# Substitutions in an antibody Fv directed at cold shock domain-containing protein E1

The target is a segment of cold shock domain-containing protein E1, an RNA-binding protein. Its site combines an aromatic strand surface, a short helix with charged side chains, and several polar loops.

Target sequence: GSSGSSGLRRATVECVKDQFGFINYEVGDSKKLFFHVKEVQDGIELQAGDEVEFSVILNQRTGKCSACNVWRVSGPSSG

Starting Fv: VH: EVQLQQSGAELVRPGALVKLSCKASGFTVTNKFTHWVKQRPEQGLEWIGWIKPSNGFTIYDPRFRGKASITADTSSNTAYLQLSSLTSEDAAVYYCATEEWSLEYNTFYWGQGTTLTVSA VL: DIQMTQSPSSLFASLGGKVTITCKASQDVYDFVAWFQHKPGKGPRLLIHYGSILAPGIPSRFSGSGSGRDYSFSISNLEPEDIATYYCLQEAYSSTFGGGTKLEIK

Folding the sequences together gives this model.
């Protein structure tokens, strides 16, 4: 089964690769939280240093977390 | 009824350019992801890239940069694949697909394929 | 570029039996592996998403598992309709299909 959202989180993007990236947000033993670029709302291209809001989703079968519903709050250079 | 209708078979000369189309009906492509995939005879599937039509953002396999250009027209609910500088290596069946993305739920709708023949 | 090494390239199996297909990625793909069925004259069909999640309308005799670089796909209770070529696809990087597995049923 799926778990519901426990609320919005906020942190900065660490890096973005081809179709995924990491957010500087600790979950369990992990110091970083994975996100897929298709989870980014409004289709904006994120970059390192962007501040984002997001939810955390737990895959109960694997015990792994990832970000969903990712929104950019601010960029590193735009203020 | 949900459907992706691809344009008809193409016969083209080497060095030419072709533009293939993929029209959706029964759903809108605007906020979904449209993929293009190549299949040559006796070879497997090769992913070319996808587009999100609402903003035109694209991602390509590096092997297709310079060869393929993916565009979309939200007003006609149609995505396009343009292939340039055609060679015999480009002869293949090309599929489009629209993906409704969800981390926990995902749906793909596929077109019927378009056969591209390149003859001297 | 990330490679997806799919094994085996072909399989022969009996009706009612079980087969397992594997894909090994050259790097961690963070569970973003999908499995597709492809029959001649038709577009591919999504079977499994995110390593293990069944696509809508897909029977539970299809299953996926794995993590990191190592992913498996199985079909149990084989039916004649399962004759097809099966592909894994990683979606973490610029997406890469495995080489495919042609399933024959005797």
């Amino acid at each position: 089964g799926s778990s519901g959202s426990s609320g919005l989180r906020r942190a900065t993007v660490e890096c973005v690769k081809d179709q995924f990236g990491f957010i500087n947000y600790e979950v369990g033993d992990s110091k970083k939280l994975f996100f897929h670029v298709k989870e980014v709302q409004d289709g904006i291209e994120l970059q390192a240093g962007d501040e984002v809001e997001f939810s955390v989703i737990l895959n109960q079968r694997t015990g792994k977390c990832s970000a969903c519903n990712v929104w950019r709050v601010s960029g590193p250079s735009s203020g | 009824e949900v459907q992706l209708q691809q344009s008809g078979a193409e016969l083209v000369r080497p060095g030419a350019l072709v533009k293939l189309s993929c029209k959706a009906s029964g759903f809108t492509v605007t906020n979904k992801f449209t993929h293009w995939v190549k299949q040559r005879p006796e070879q497997g599937l090769e992913w070319i890239g996808w587009i999100k039509p609402s903003n035109g953002f694209t991602i390509y396999d590096p092997r297709f940069r310079g060869k393929a250009s993916i565009t979309a027209d939200t007003s006609s609910n149609t995505a396009y694949l343009q292939l340039s500088s055609l060679t015999s290596e480009d002869a293949a069946v090309y599929y489009c697909a629209t993906e409704e993305w969800s981390l926990e739920y995902n749906t793909f709708y596929w077109g019927q394929g378009t056969t591209l023949t390149v003859s001297a | 570029d990330i490679q997806m090494t799919q094994s085996p390239s072909s399989l022969f199996a009996s009706l009612g039996g079980k087969v397992t297909i594997t894909c090994k990625a050259s790097q961690d793909v963070y569970d973003f592996v999908a499995w597709f069925q492809h029959k001649p004259g038709k577009g591919p069909r999504l079977l499994i998403h995110y390593g293990s999640i069944l696509a809508p309308g897909i029977p539970s005799r299809f299953s996926g598992s794995g993590s990191g670089r190592d992913y498996s796909f199985s079909i149990s209770n084989l039916e004649p309709e399962d004759i097809a070529t099966y592909y894994c696809l990683q979606e973490a990087y610029s997406s890469t299909f495995g080489g495919g597995t042609k399933l024959e049923i005797k």

Numbering is sequential along each chain. H: and L: mark the antibody's heavy and light chains, and residues without a prefix belong to the target. Initially, the heavy chain gathers around the helical Lys38, while the light chain covers Phe20, Phe34 and the loop at Gln19.

All structures, and all judgments of whether binding rises, falls or holds, come from computation rather than experiment. Each step is compared with the baseline, the best design so far.

## Step 1: H:Lys52 to Arg and L:Ser95 to Asn

Arginine goes in place of H:Lys52, which grazes Val40, Asp42 and Gly43, and asparagine in place of L:Ser95, which hydrogen-bonds to Gln19. The modelled interaction gets stronger, and both substitutions enter the baseline.

H:Arg52 hydrogen-bonds to the Val40 backbone and rests against Gly43, while L:Asn95 keeps the bond to Gln19. Arginine's broad guanidinium group plausibly suits exposed backbone carbonyls, although neither substitution is tested alone.

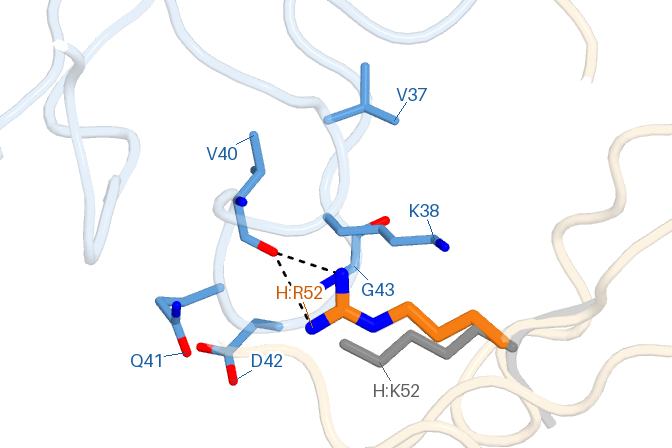
Arginine (orange, new) in place of H:Lys52 (gray, old), with target residues Lys38, Val40 and Gly43 among those in blue. These views use one predicted model apiece and draw its polar contacts as dashes; the text follows the consensus of the predictions, so the two can differ.

## Step 2: L:Tyr93 to Arg

L:Tyr93 lies against Phe20. Arginine in its place is predicted to be tolerated but brings no gain, so tyrosine stays. Arginine also contacts Phe20, suggesting that its long chain and flat tip can stand in for a ring.

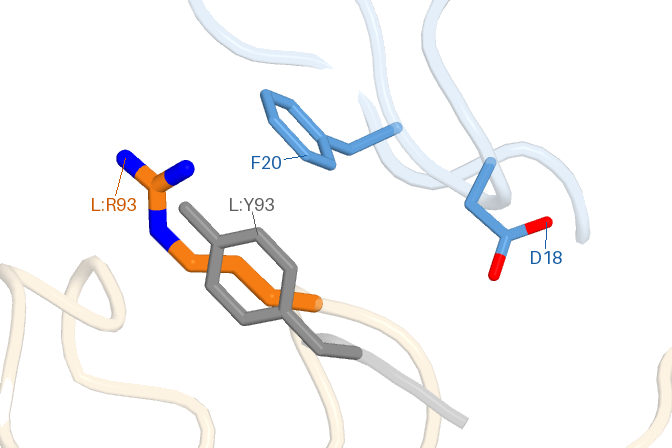
Arginine in place of L:Tyr93, near Asp18 and Phe20.

## Step 3: H:Glu104 to Thr, L:Tyr50 to Gly and L:Glu91 to Tyr

Threonine goes in place of H:Glu104, which touches Ile57, and glycine in place of L:Tyr50, which touches Asn59. Tyrosine replaces L:Glu91, whose backbone bonds to Gln19 and His36. Together they are predicted to weaken binding.

H:Thr104 hardly reaches Ile57, L:Gly50 has no lasting contact, and L:Tyr91 keeps only the His36 bond. A negative charge near Lys38 also disappears. Any of these losses could contribute.

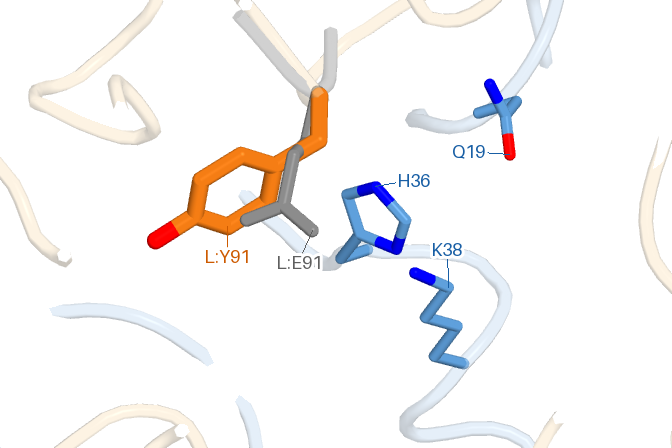
Tyrosine in place of L:Glu91, with Gln19, His36 and Lys38.

## Step 4: L:Tyr50 to Leu

Leucine goes in place of L:Tyr50, the neighbour of Asn59. Predicted binding is essentially unchanged, and the baseline stands. Leucine makes no persistent target contact, so the ring's contact with Asn59 appears dispensable.

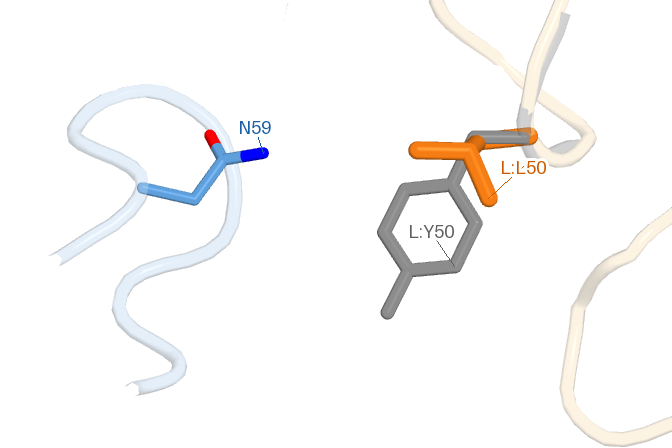
Leucine in place of L:Tyr50 near Asn59, with the old binder superimposed on the new pose.

## Step 5: H:Trp101 to Tyr

H:Trp101, in CDR-H3, lies against His36, Lys38 and Glu39 and hydrogen-bonds to Glu39. With tyrosine in its place, the Fv is less likely to bind, by the model.

Tyrosine still touches Lys38 and Glu39 but loses His36 and the hydrogen bond. The larger indole probably spans all three residues while positioning its NH for the carboxylate.

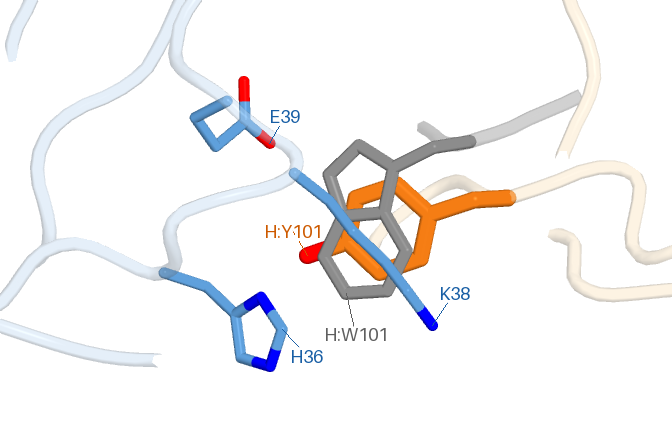
Tyrosine in place of H:Trp101, beside His36, Lys38 and Glu39.

## Step 6: H:Glu104 to Trp and L:Tyr50 to Arg

Tryptophan goes in place of H:Glu104, next to Ile57, and arginine in place of L:Tyr50, next to Asn59. The pair is predicted to be damaging.

H:Trp104 spreads across Ile57, Leu58 and Asn59, but L:Arg50 only brushes Asn59, and H:Trp101 loses its packing with Glu39. Added bulk may disturb CDR-H3, or the more positive charge may suit this lysine- and arginine-bearing region poorly.

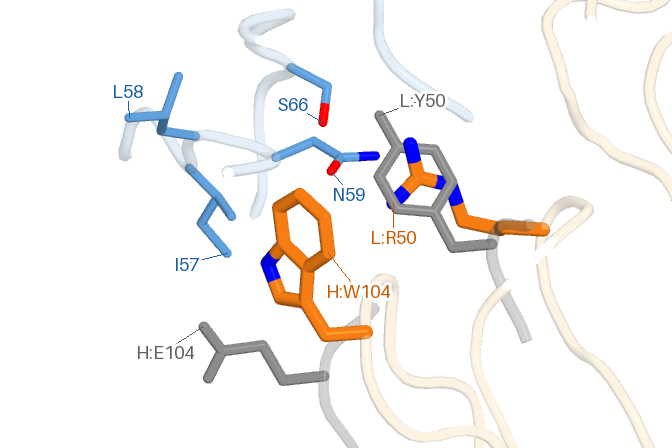
Tryptophan in place of H:Glu104 and arginine in place of L:Tyr50, with Ile57, Leu58, Asn59 and Ser66.

## Step 7: L:Tyr50 to Gln

Glutamine in place of L:Tyr50 puts an amide where the ring meets Asn59. The modelled interaction gets weaker.

Glutamine does hydrogen-bond to Asn59, while H:Trp101 again loses its packing with Glu39. Since leucine is tolerated, this position may prefer hydrophobic bulk, though the direct contacts do not explain the difference.

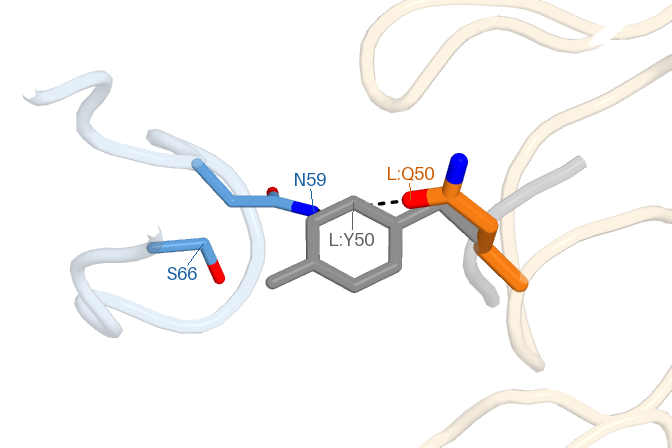
Glutamine in place of L:Tyr50, near Asn59 and Ser66.

## Step 8: H:Ile59 to Thr and H:Trp101 to His

Threonine goes in place of H:Ile59, which touches Gln19, and histidine in place of H:Trp101, which spans His36, Lys38 and Glu39. This combination is predicted to impair binding.

Threonine scarcely reaches Gln19. Histidine keeps the Glu39 hydrogen bond but packs only against Lys38, and CDR-H2 loses contacts with Gly43. Both side chains offer less nonpolar surface, which may matter more than the retained bond.

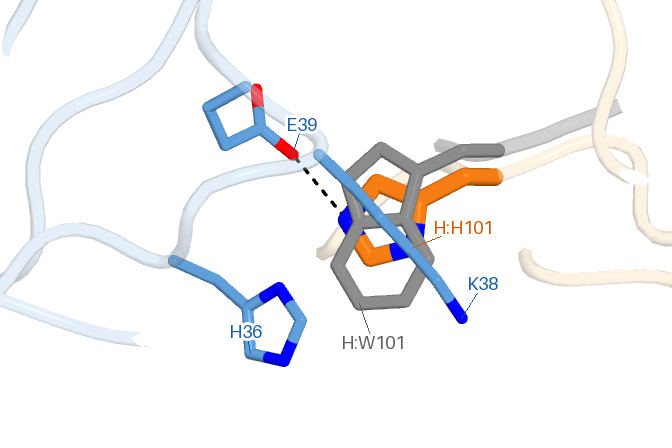
Histidine in place of H:Trp101, beside His36, Lys38 and Glu39.

## Step 9: H:Arg52 to Trp, H:Trp101 to His and L:Phe32 to Lys

Tryptophan goes in place of H:Arg52, which engages Val40 and Gly43, and histidine in place of H:Trp101 at the helix. Lysine replaces L:Phe32, which covers Phe34 and His36. The Fv is far less likely to bind, by the model.

No reliable pose emerges, so new contacts cannot be assigned. Disturbing three contact points at once may simply remove too much support.

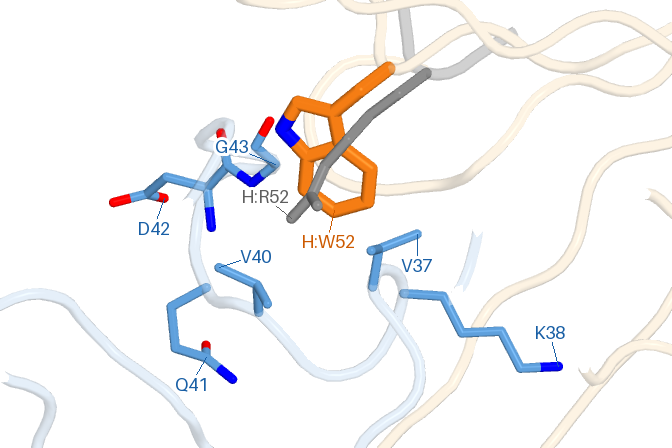
Tryptophan in place of H:Arg52, with Val37, Lys38 and Val40 through Gly43.

## Step 10: L:Asp31 to His

L:Asp31 hydrogen-bonds to Thr62 and, in the starting model, forms a salt bridge with Lys64. Histidine in its place is predicted to weaken binding.

The ring touches Thr62 without bonding to it. A small carboxylate probably fits better beside a hydroxyl and a positive charge.

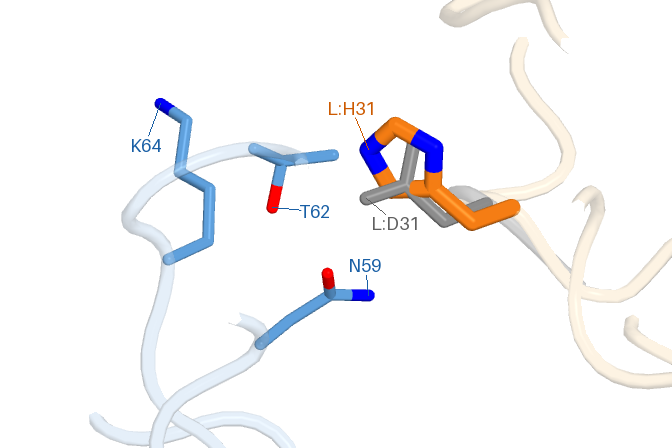
Histidine in place of L:Asp31, with Asn59, Thr62 and Lys64.

## Step 11: L:Phe32 to Tyr

Tyrosine goes in place of L:Phe32, which lies on Phe34 and His36. The substitution is predicted to be tolerated, and the baseline keeps phenylalanine.

Both ring contacts survive, and a hydrogen bond to Ser66 appears. That bond may only repay the cost of taking the hydroxyl out of water.

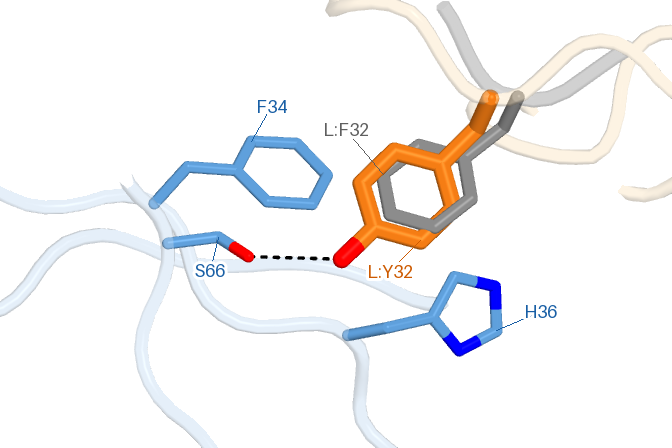
Tyrosine in place of L:Phe32, with Phe34, His36 and Ser66.

## Step 12: H:Ile59 to Val and L:Asp31 to Arg

Valine goes in place of H:Ile59, against Gln19, and arginine in place of L:Asp31, bonded to Thr62. The modelled interaction gets weaker.

Valine keeps its contact, while arginine touches Thr62 without a hydrogen bond. Reversing the charge near Lys64 is a plausible cause, consistent with step 10, but CDR-H2 contacts also rearrange, so valine may contribute.

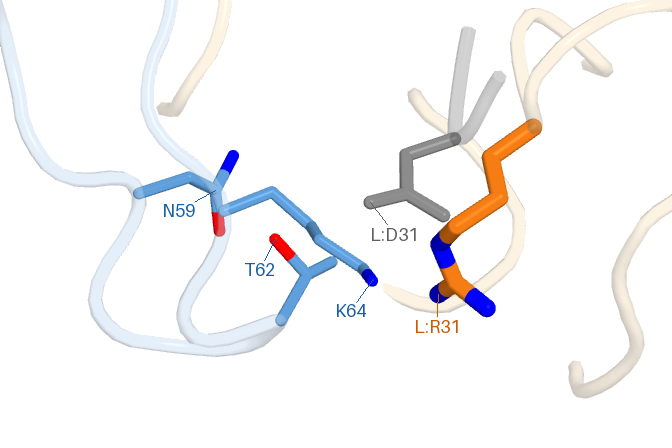
Arginine in place of L:Asp31, with Asn59, Thr62 and Lys64.

## Step 13: L:Ser94 to Thr

L:Ser94 bonds to Asp18 through its own backbone. Threonine in its place leaves predicted binding about level and is not carried forward. The bond persists, as is reasonable for a contact that needs no particular side chain.

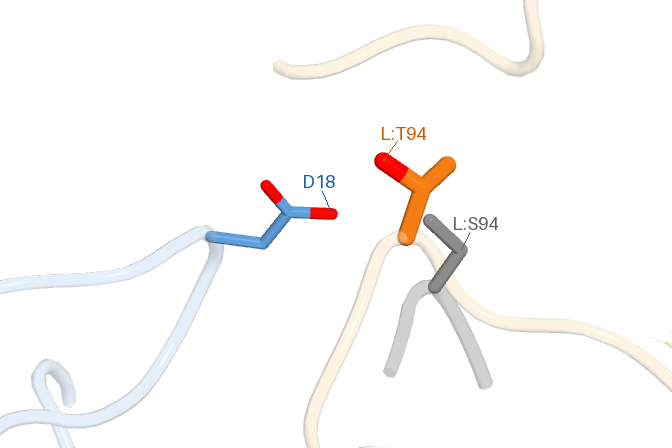
Threonine in place of L:Ser94, beside Asp18.

## Step 14: H:Phe33 to Arg

H:Phe33 rests against Lys38. Arginine in its place is predicted to be severely damaging, and the model finds no dependable pose.

An aromatic face can accommodate both a lysine's hydrocarbon stem and its charge. Arginine probably replaces that support with repulsion.

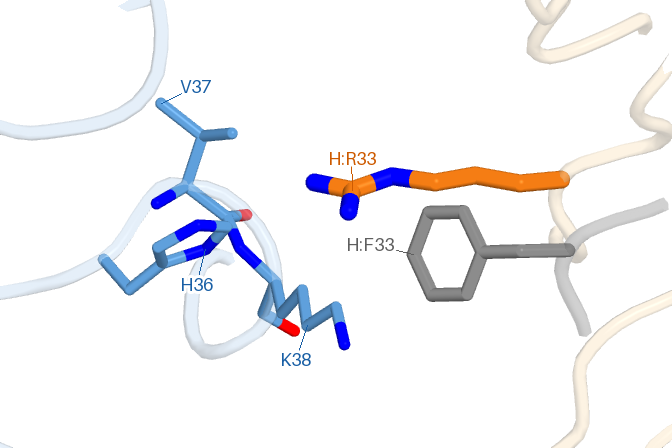
Arginine in place of H:Phe33, with His36, Val37 and Lys38.

## Step 15: H:Trp50 to Tyr and L:Glu91 to Tyr

Tyrosine goes in place of both H:Trp50, which bonds to Gln19 and touches Lys38, and L:Glu91, whose backbone bonds to Gln19 and His36. The pair is predicted to impair binding.

The pose shifts. H:Tyr50 retains only Lys38, and L:Tyr91 makes just glancing contact with Gln19 and His36. Lost hydrogen bonds and lost charge near Lys38 are likely causes, though the two substitutions cannot be separated.

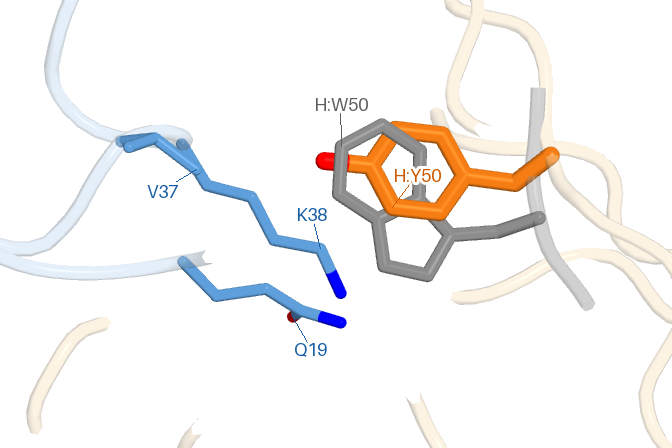
Tyrosine in place of H:Trp50, with Gln19, Val37 and Lys38.

## Step 16: H:Leu103 to Tyr

H:Leu103 touches only Ile57. Tyrosine in its place is predicted to strengthen binding and joins the baseline.

The pose adjusts, and tyrosine contacts Phe34, His36, Glu39, Ile57, Ser66 and Ala67. It hydrogen-bonds to the backbones of His36 and Ala67, while its own backbone bonds to Arg61. It appears to fill a recess that leucine leaves open, with its hydroxyl satisfying the polar groups there. H:Arg52 and H:Asn55 also gain bonds to Gln41.

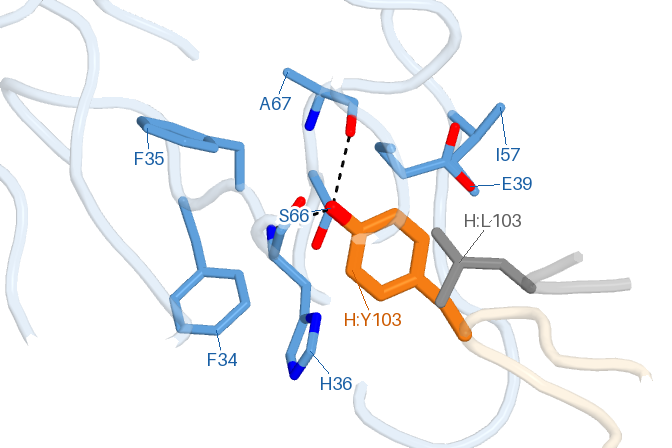
Tyrosine in place of H:Leu103, among Phe34, His36, Glu39, Ile57, Ser66 and Ala67.

## Step 17: H:Ser54 to Ile, H:Asn55 to Ser and L:Ser94 to Ile

Isoleucine goes in place of H:Ser54, which has no regular contact, and of L:Ser94, which now only skims Asp18 and Gln19. Serine replaces H:Asn55, which bonds to the Gln41 backbone and touches Gly43. The trio is predicted to be advantageous and is carried forward.

H:Ile54 lightly touches Asp42 and Gly43, H:Ser55 bonds to the Gly43 backbone, and H:Arg52 settles against Gln41 and Gly43. L:Ile94 packs against Asp18 and restores the backbone bond to it. A closer fit at either edge could explain the gain.

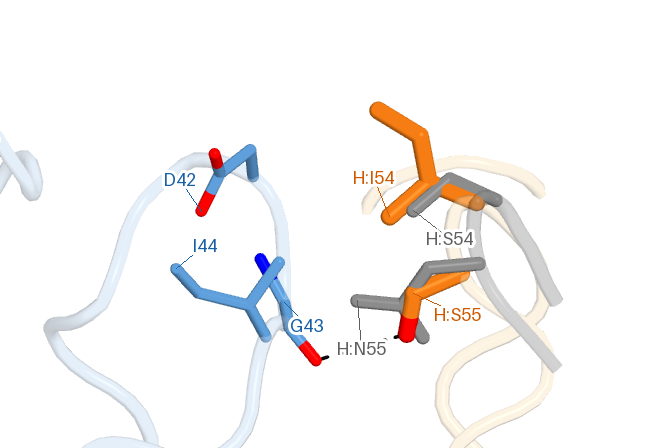
Isoleucine in place of H:Ser54 and serine in place of H:Asn55, near Asp42, Gly43 and Ile44, with the old binder superimposed on the new pose.

## The resulting Fv

The best design comes from step 17 and carries H:Arg52, H:Ile54, H:Ser55, H:Tyr103, L:Ile94 and L:Asn95. Its interface is modelled with confidence, and it is predicted to bind far better than the starting Fv.

Final Fv: VH: EVQLQQSGAELVRPGALVKLSCKASGFTVTNKFTHWVKQRPEQGLEWIGWIRPISGFTIYDPRFRGKASITADTSSNTAYLQLSSLTSEDAAVYYCATEEWSYEYNTFYWGQGTTLTVSA VL: DIQMTQSPSSLFASLGGKVTITCKASQDVYDFVAWFQHKPGKGPRLLIHYGSILAPGIPSRFSGSGSGRDYSFSISNLEPEDIATYYCLQEAYINTFGGGTKLEIK

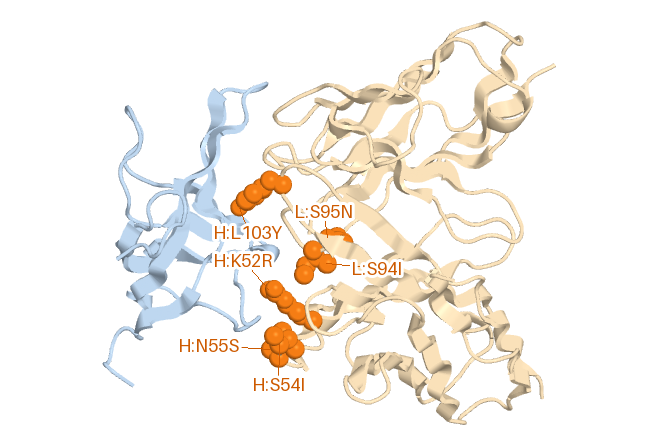
The final complex, with the target in pale blue, the binder in pale orange and the substituted side chains as orange spheres.

## What the target asks of a binder

The predictions favor aromatic and acidic surroundings for Lys38: rings at H:Phe33, H:Trp50 and H:Trp101, with salt bridges from H:Glu99 and L:Glu91. On the strand surface, they favor a ring at L:32 and a tyrosine at H:103 that both packs and bonds to backbone, the only gain traced to a single substitution.

At the edges, the favored design offers hydrogen-bond donors, H:Arg52 and H:Ser55, to the backbone from Val40 to Gly43. It places L:Asp31 by Thr62 and Lys64, and holds Asp18 and Gln19 largely through the CDR-L3 backbone. There is some latitude at L:93 and L:94, and L:50 accepts leucine.

The predictions argue against a positive charge at H:33, a smaller ring at H:101, loss of the acid at L:31, and glutamine at L:50. An extra hydrogen bond is not enough in itself, and seems most useful when it comes with close packing and leaves the contacts around Lys38 intact.